Q: The target is the MD-2-related lipid-recognition protein ROSY1 from Arabidopsis thaliana: GPKFQTCDTGKEYPLKVSSVEISPDPVKRSGNGEITITGVTNKEISDGVTVNLKLAVGMFPVSTKSYSLCDITACPVAPGPIVLTLPNIFTPREKRTAIGYTIIISITDKPLKESMMCILFVVKLTGHASMINQVTE

The starting binder is a nanobody, numbered sequentially along its chain: ELQLVESGGGLVQAGGSLTVSCAASGFTSDSYGVGWSRQAPGKERELVAYIGTDGSTYYEDTVKGRFTISRDNAKNTLYLQMNSLKPEDTAMYYCARSPPFNQLKVYWGQGTQVTVSG

Modelled complex:
């Protein structure tokens, strides 16, 4: 899977991510992508929490998507192992607009005002695109 | 110290053209990804155009084909050529340097106003 980092160097989060996988790898413009995040949380995560996925170009966010926690992992989330599965990470427009994105995935427990996880990594898309369009667009 | 100074804004009729510039100091413009964002009244700031260190470009859908980002490394200056301007392009235009990976702070200039009438 892609190399990932936490959003703030040296900051420790209650949810410690051990791996990130993207399927398929690489993502094709004719299809979509699914991200699987594996880790261990040392704290419970509230059922009503959303998981945010931002797409960025050179760290400038260009879109944001939200997933309900309990749609992407088994709830309730107690301390211990956790797997998050985020399907359909690109819109058709996003697949044709850039050759790749920085993906930023975060969980904030808003009632507790606590950042449970924030990671980032780069994803590239493959498939036909005119070189002229990629350079001029 | 890092400075980004935008210039070249003004009033232009719909269908017209305008070039805005950003003079950079305190960093070499080809060592970072750089971009132009805009903010219209009552709206959030949005990325309009971006050029990476490898020369790759990104354009927001509504400006694609009308706007061109470029840089002149000898002058350490960034440009946004805006053609076929529409009233919807009216905004304050800001240049910005992309932060290093794993930093979240974006460095913005003061902005230059572009107003498209008609």
């Amino acid at each position: 899977g892609p190399k990932f980092q936490t959003c703030d160097t040296g900051k420790e989060y209650p949810l410690k991510v051990s791996s990130v996988e993207i399927s398929p790898d690489p993502v094709k413009r004719s299809g979509n992508g699914e991200i699987t995040i594996t880790g261990v949380t040392n704290k419970e995560i509230s059922d009503g929490v959303t998981v945010n996925l931002k797409l960025a170009v050179g760290m400038f966010p260009v879109s944001t998507k939200s997933y309900s926690l309990c749609d992407i992992t088994a709830c309730p989330v107690a301390p211990g192992p956790i797997v998050l599965t985020l399907p359909n990470i690109f819109t058709p427009r996003e697949k044709r607009t850039a050759i790749g994105y920085t993906i930023i995935i975060s969980i904030t427990d808003k009632p507790l005002k606590e950042s449970m996880m924030c990671i980032l990594f780069v994803v590239k898309l493959t498939g036909h695109a005119s070189m002229i369009n990629q350079v001029t667009e | 110290e890092l400075q980004l100074v935008e210039s070249g804004g003004g009033l232009v009729q719909a269908g017209g053209s305008l070039t805005v510039s950003c003079a950079a100091s305190g960093f070499t413009s080809d060592s970072y990804g750089v971009g132009w964002s805009r903010q219209a009244p009552g709206k959030e700031r949005e990325l309009v155009a971006y050029i990476g260190t490898d020369g790759s470009t990104y354009y927001e859908d509504t400006v694609k084909g009308r706007f061109t980002i470029s840089r002149d490394n000898a002058k350490n200056t960034l440009y946004l050529q805006m053609n076929s301007l529409k009233p919807e392009d009216t905004a304050m235009y800001y240049c910005a340097r992309s932060p290093p990976f794993n930093q979240l702070k974006v460095y913005w200039g003061q902005g230059t106003q572009v107003t498209v009438s008609g």

A: All structures and binding effects here are computed estimates, untested by experiment.

Q: What do D30S in the binder's CDR1 and F101G in CDR3 do?

A: D30 has no steady target contact, while F101 packs against target Q5, M59, L120 and V122. The pair ranks about the same, so the start remains the parent sequence. G101 loses those contacts, but the pose shifts and binder S98, N102 and L104 reach target G58, Q5 and C7, which may compensate.

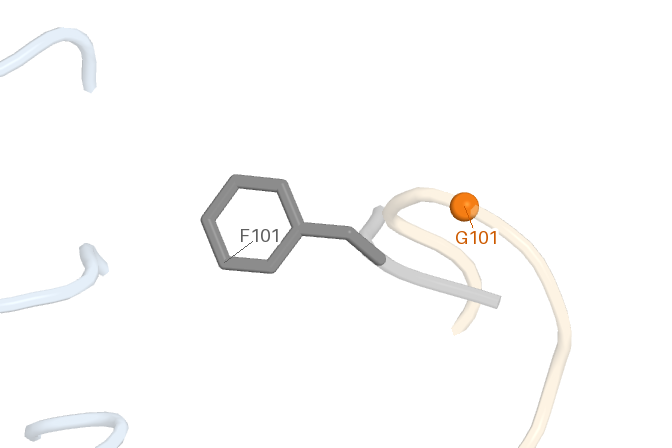
F101G with the old binder overlaid on the new pose, old side chain gray and new orange; target residues, otherwise blue, are too distant to appear. Dashes in these pictures mark polar contacts in a single prediction; the description keeps to bonds found in a majority of the models.

Q: How about Y58V in CDR2 with S98H in CDR3?

A: Y58 rests against target V57, V62 and T97, and S98 against target F60. Computed binding goes down, and the pair is dropped. No reliable pose emerges; lost aromatic packing or crowding near F60 could be responsible.

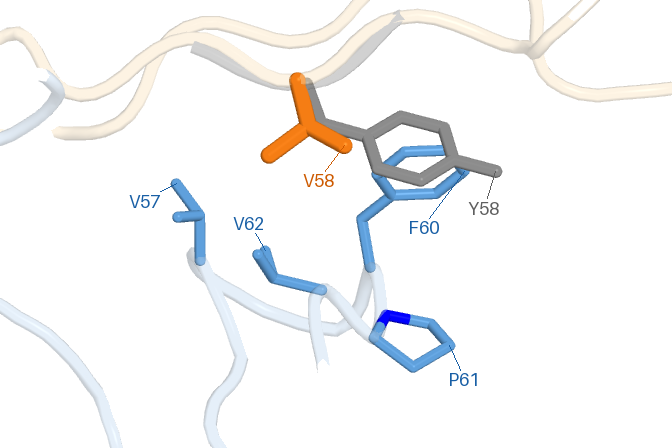
Y58V near target V57, F60, P61 and V62, with the old binder overlaid on the new pose.

Q: And T57K in CDR2 with P99K in CDR3?

A: T57 has no regular partner, and P99 touches target M59. This is a poorer predicted binder, so the parent sequence stays. The pose is too uncertain to interpret, though lysine may suit the nonpolar methionine less than proline does.

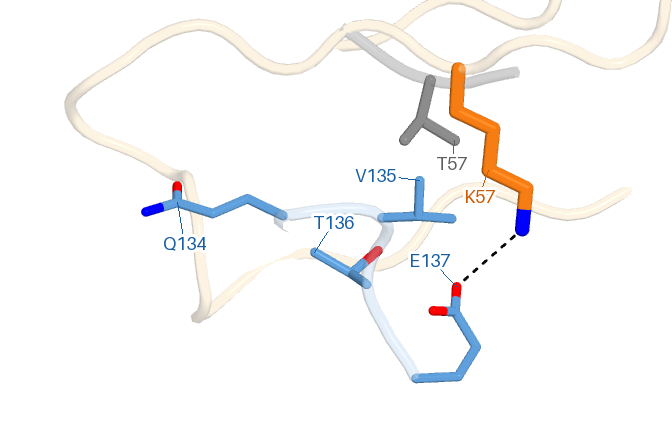
T57K beside target Q134, V135, T136 and E137.

Q: What happens with S98D alone?

A: The serine contacts target F60. The variant ranks higher and becomes the parent sequence. D98 keeps F60, adds target G58 and hydrogen-bonds to the backbone of M59. Its carboxylate probably reaches a backbone amide that the shorter serine misses, anchoring CDR3 to this target loop.

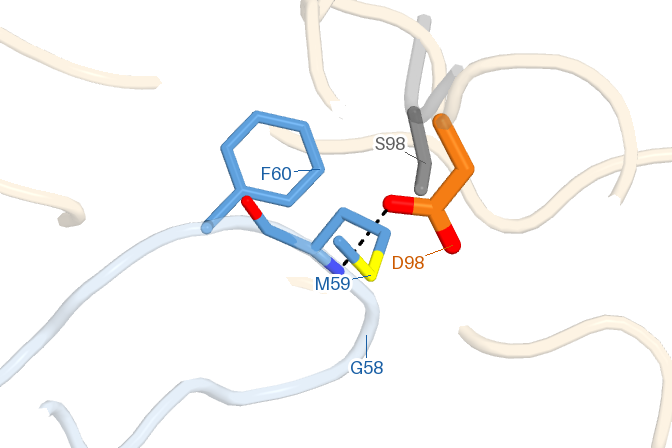
S98D beside target G58, M59 and F60.

Q: What about V34M in CDR1 with V106L in CDR3?

A: V34 makes no steady contact, and V106 lies against target F60. Computed binding goes up, and both replacements are kept. L106 covers target M59 and F60, M34 grazes F60, and binder L104 gains M59. The longer side chains may enclose this hydrophobic patch more fully, though their contributions cannot be separated.

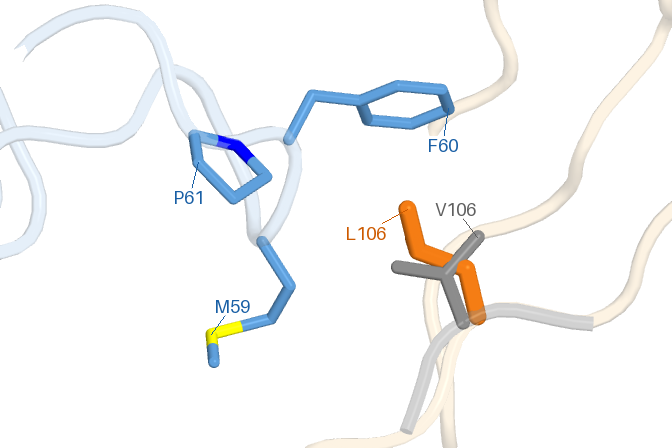
V106L near target M59, F60 and P61.

Q: How do T57S and Y58H fare in CDR2?

A: T57 shares a backbone hydrogen bond with target Q134, and Y58 contacts target V57 and V62. This is probably a poorer predicted binder and is set aside. S57 has no steady contact and H58 retains only V57, suggesting a looser CDR2 fit.

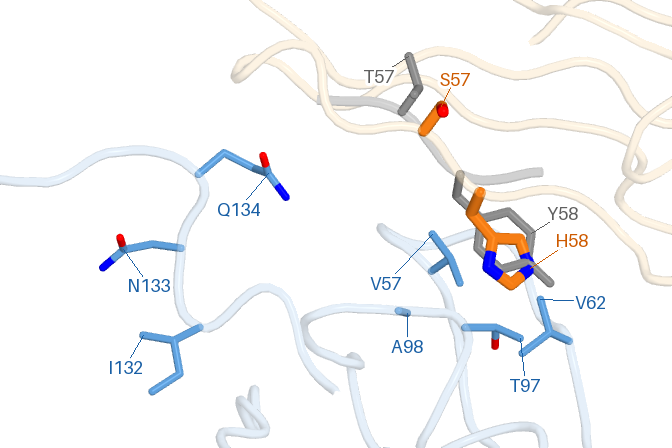
T57S and Y58H near target V57, V62, T97 and Q134.

Q: And S29V in CDR1 with Q103S in CDR3?

A: S29 has no consistent target contact, and Q103 only brushes target M59. The pair ranks slightly higher and is carried forward. V29 still lacks a partner and S103 still brushes M59, so the contacts do not explain the gain.

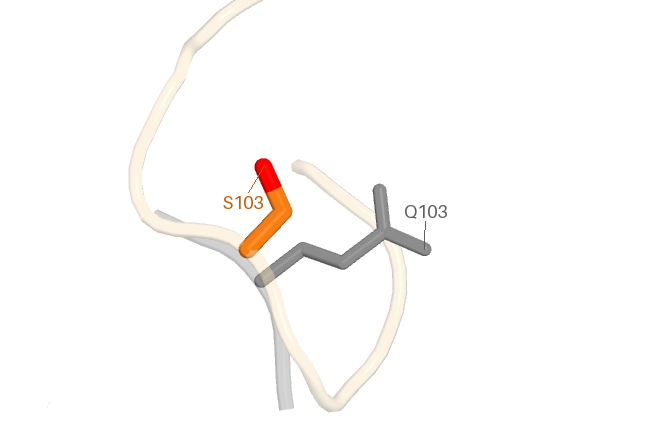
Q103S, with no target residue close enough to draw.

Q: What does the trial of Y58S with D98W show?

A: Y58 now sits against target V57, T97 and A98, while D98 touches target G58 and bonds to the M59 backbone. Computed binding goes down sharply, and neither replacement is kept. No dependable pose is found. Serine removes an aromatic surface, and tryptophan may be too bulky for the aspartate's place.

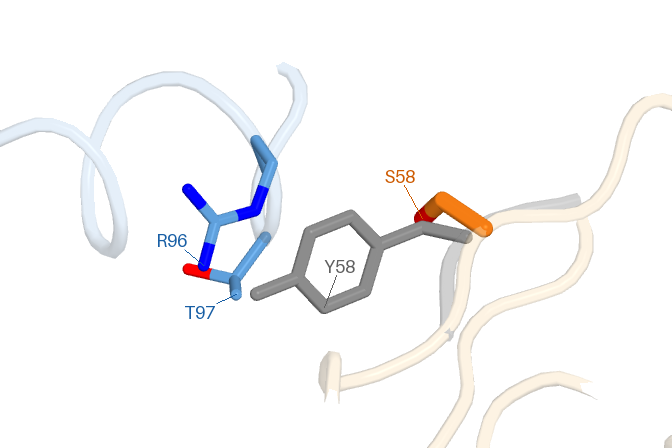
Y58S near target R96 and T97, with the old binder overlaid on the new pose.

Q: What about G52S in CDR2?

A: G52 lacks a steady target contact. The ranking is essentially unchanged, and glycine stays. S52 finds no partner either, and new contacts from binder T57 and Y59 to target V135 apparently add little.

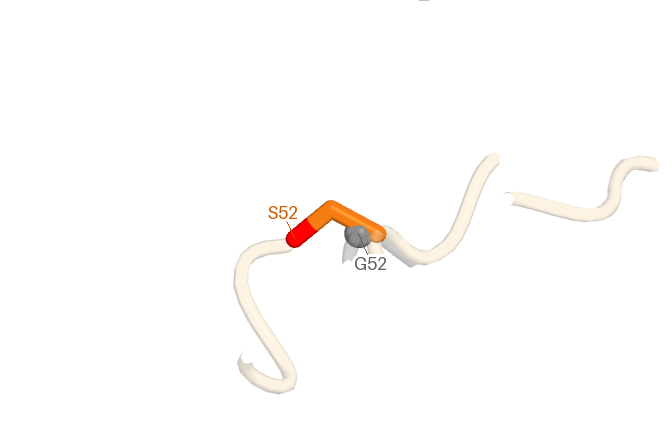
G52S, with no target residue within drawing distance.

Q: And Y59V, also in CDR2?

A: Y59 lightly touches target T97 and N133. Computed binding holds level, so the parent sequence stands. The V59 backbone bonds to N133, and binder G55 and T57 bond to target T136 and Q134, while binder K64 loses target I132. This ring seems dispensable.

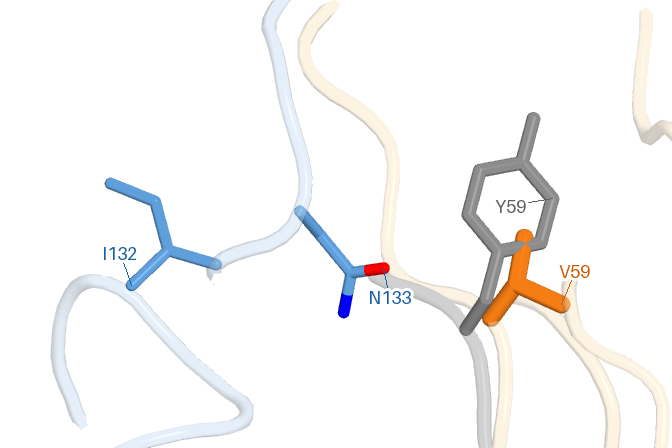
Y59V beside target I132 and N133.

Q: What does N102G do in CDR3?

A: N102 leans on target T9. The variant ranks about the same and is not adopted. G102 hydrogen-bonds to T9 through its backbone, which may offset the missing side chain.

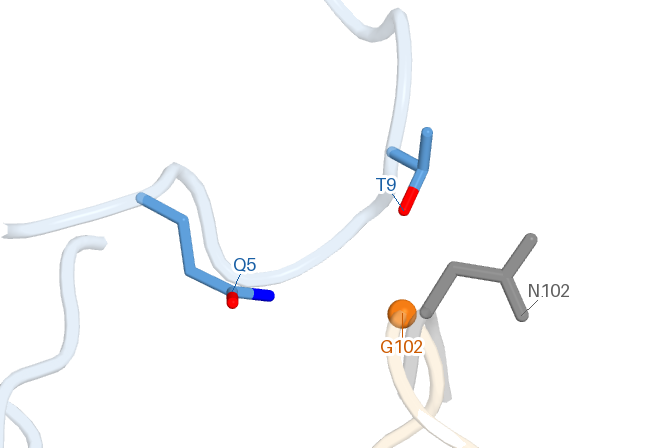
N102G near target Q5 and T9.

Q: And N102Y?

A: The starting point is the same asparagine against target T9. Computed binding hardly moves, and N102 stays. Y102 also bonds to T9 through its backbone and touches target Q5, while binder F101 loses Q5, so one contact may simply substitute for another.

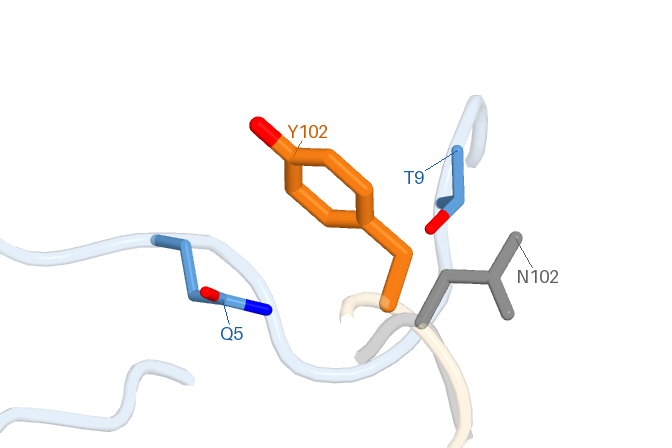
N102Y near target Q5 and T9.

Q: How about D98E with L104P, both in CDR3?

A: D98 holds target G58 and the M59 backbone, and L104 contacts target C7 and M59. The pair ranks lower and is dropped. E98 preserves the hydrogen bond, but P104 touches target D8 instead, and the salt bridge from binder D61 to target R93 disappears. Either glutamate's extra length or proline's rigidity and reduced packing could disturb the fit.

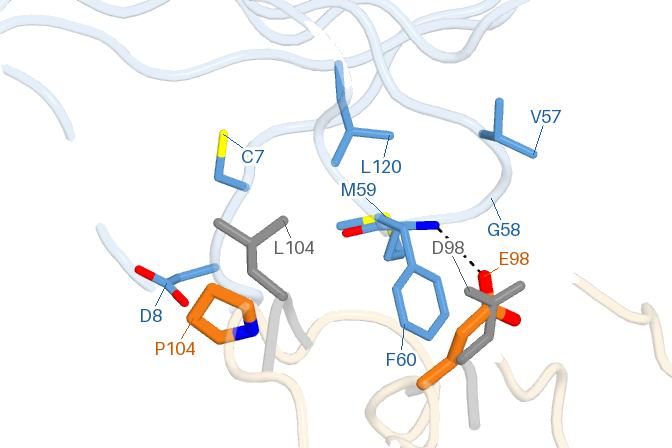
D98E and L104P near target C7, D8, G58, M59 and F60.

Q: What happens with G35L in CDR1?

A: G35 just grazes target F60. The variant is a far poorer predicted binder, so glycine stays. L35 packs against F60, but the pose shifts: binder Y50 loses F60, binder Y58 loses target T97, and binder D54 approaches the like-charged target E137. Leucine probably fills space that F60 needs.

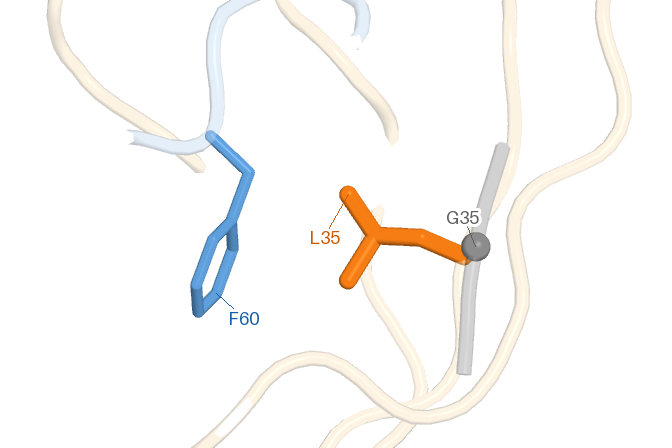
G35L beside target F60.

Q: And Y58Q with N102T?

A: Y58 contacts target V57, T97 and A98, and N102 meets target T9. Computed binding goes down, leaving the parent sequence in place. Q58 keeps A98 and hydrogen-bonds to target I99 and N133, but gives up V57 and T97. T102 has no steady partner, and the salt bridge to target R93 is lost. The new polar contacts seem insufficient compensation.

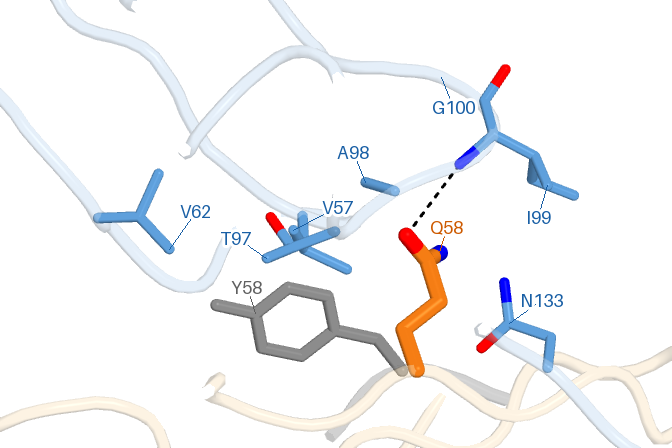
Y58Q among target V57, T97, A98, I99 and N133.

Q: What does F101G do alone in the current parent sequence?

A: Here F101 touches only target Q5. The variant is a better predicted binder and is kept. G101 makes no steady contact, but binder N102 gains target Q5 and a hydrogen bond to the T6 backbone. Binder D98 gains target F60, although binder L104 loses target M59.

Glycine may let CDR3 settle closer. In the earlier, neutral trial with D30S, the phenylalanine had more packing to lose, which could explain the difference.

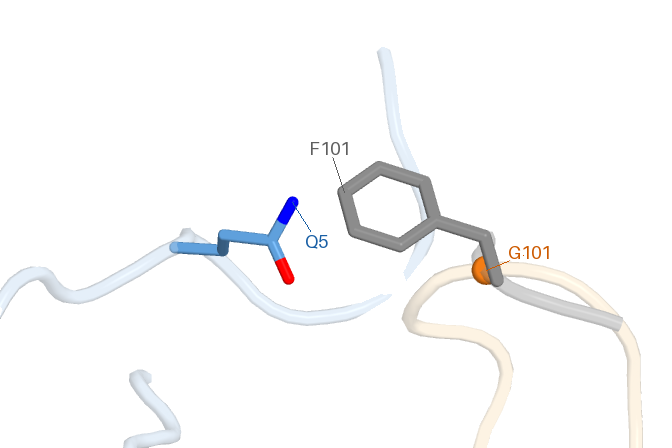
F101G near target Q5.

Q: How about Y58T with D98F?

A: Y58 lies against target V57, T97 and A98, while D98 contacts target G58, M59 and F60 and bonds to the M59 backbone. The pair ranks far lower and is rejected. No trustworthy pose results. Phenylalanine cannot make aspartate's hydrogen bond and threonine covers less surface than tyrosine, so either could contribute.

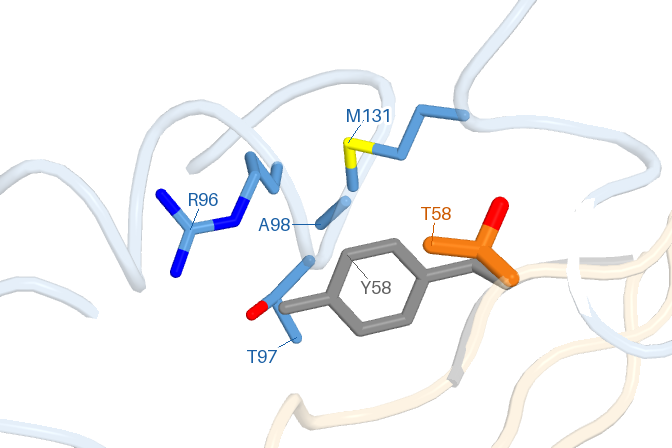
Y58T near target R96, T97, A98 and M131, with the old binder overlaid on the new pose.

Q: Which design ranks highest overall?

A: The one carrying S29V, V34M, S98D, F101G, Q103S and V106L, a far better predicted binder than the start, with a confidently modeled interface: ELQLVESGGGLVQAGGSLTVSCAASGFTVDSYGMGWSRQAPGKERELVAYIGTDGSTYYEDTVKGRFTISRDNAKNTLYLQMNSLKPEDTAMYYCARDPPGNSLKLYWGQGTQVTVSG

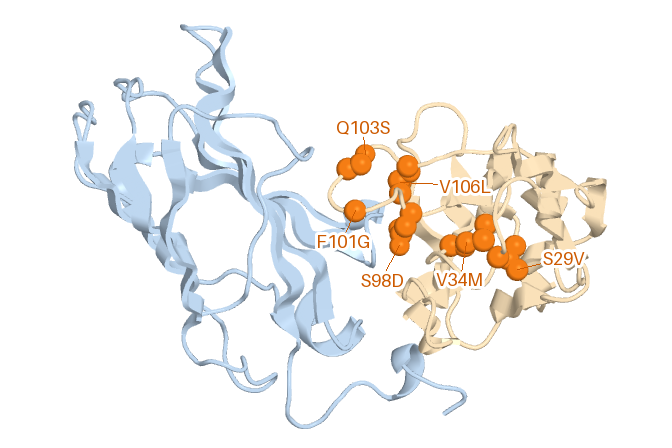
The whole complex, with the target pale blue, the binder pale orange and side chains that differ from the start as orange spheres.

Q: What does this target want from a binder?

A: The predictions favor a hydrophobic cradle around target V57 through V62, especially M59 and F60, formed by binder L47, Y50, A96, P99 and L106. Within it, they favor aspartate at 98, bonded to the M59 backbone, and glycine at 35, apparently to leave room for F60.

Around that core, binder Y58 lays an aromatic side chain against target V57, T97 and A98, acidic D61 pairs with target R93, and T57 pairs its backbone with target Q134. In this setting glycine is favored at 101, with binder N102 hydrogen-bonding along target T6, D8 and T9, and nonpolar L104 against target C7 and I104. Binder positions 52, 59 and 102 tolerate the replacements tried, all made before glycine is adopted at 101.

The predictions argue against bulk at 35. They also disfavor replacing Y58, rings at 98, D98E with L104P, and T57K with P99K, although these warnings all come from paired replacements whose individual effects remain unresolved.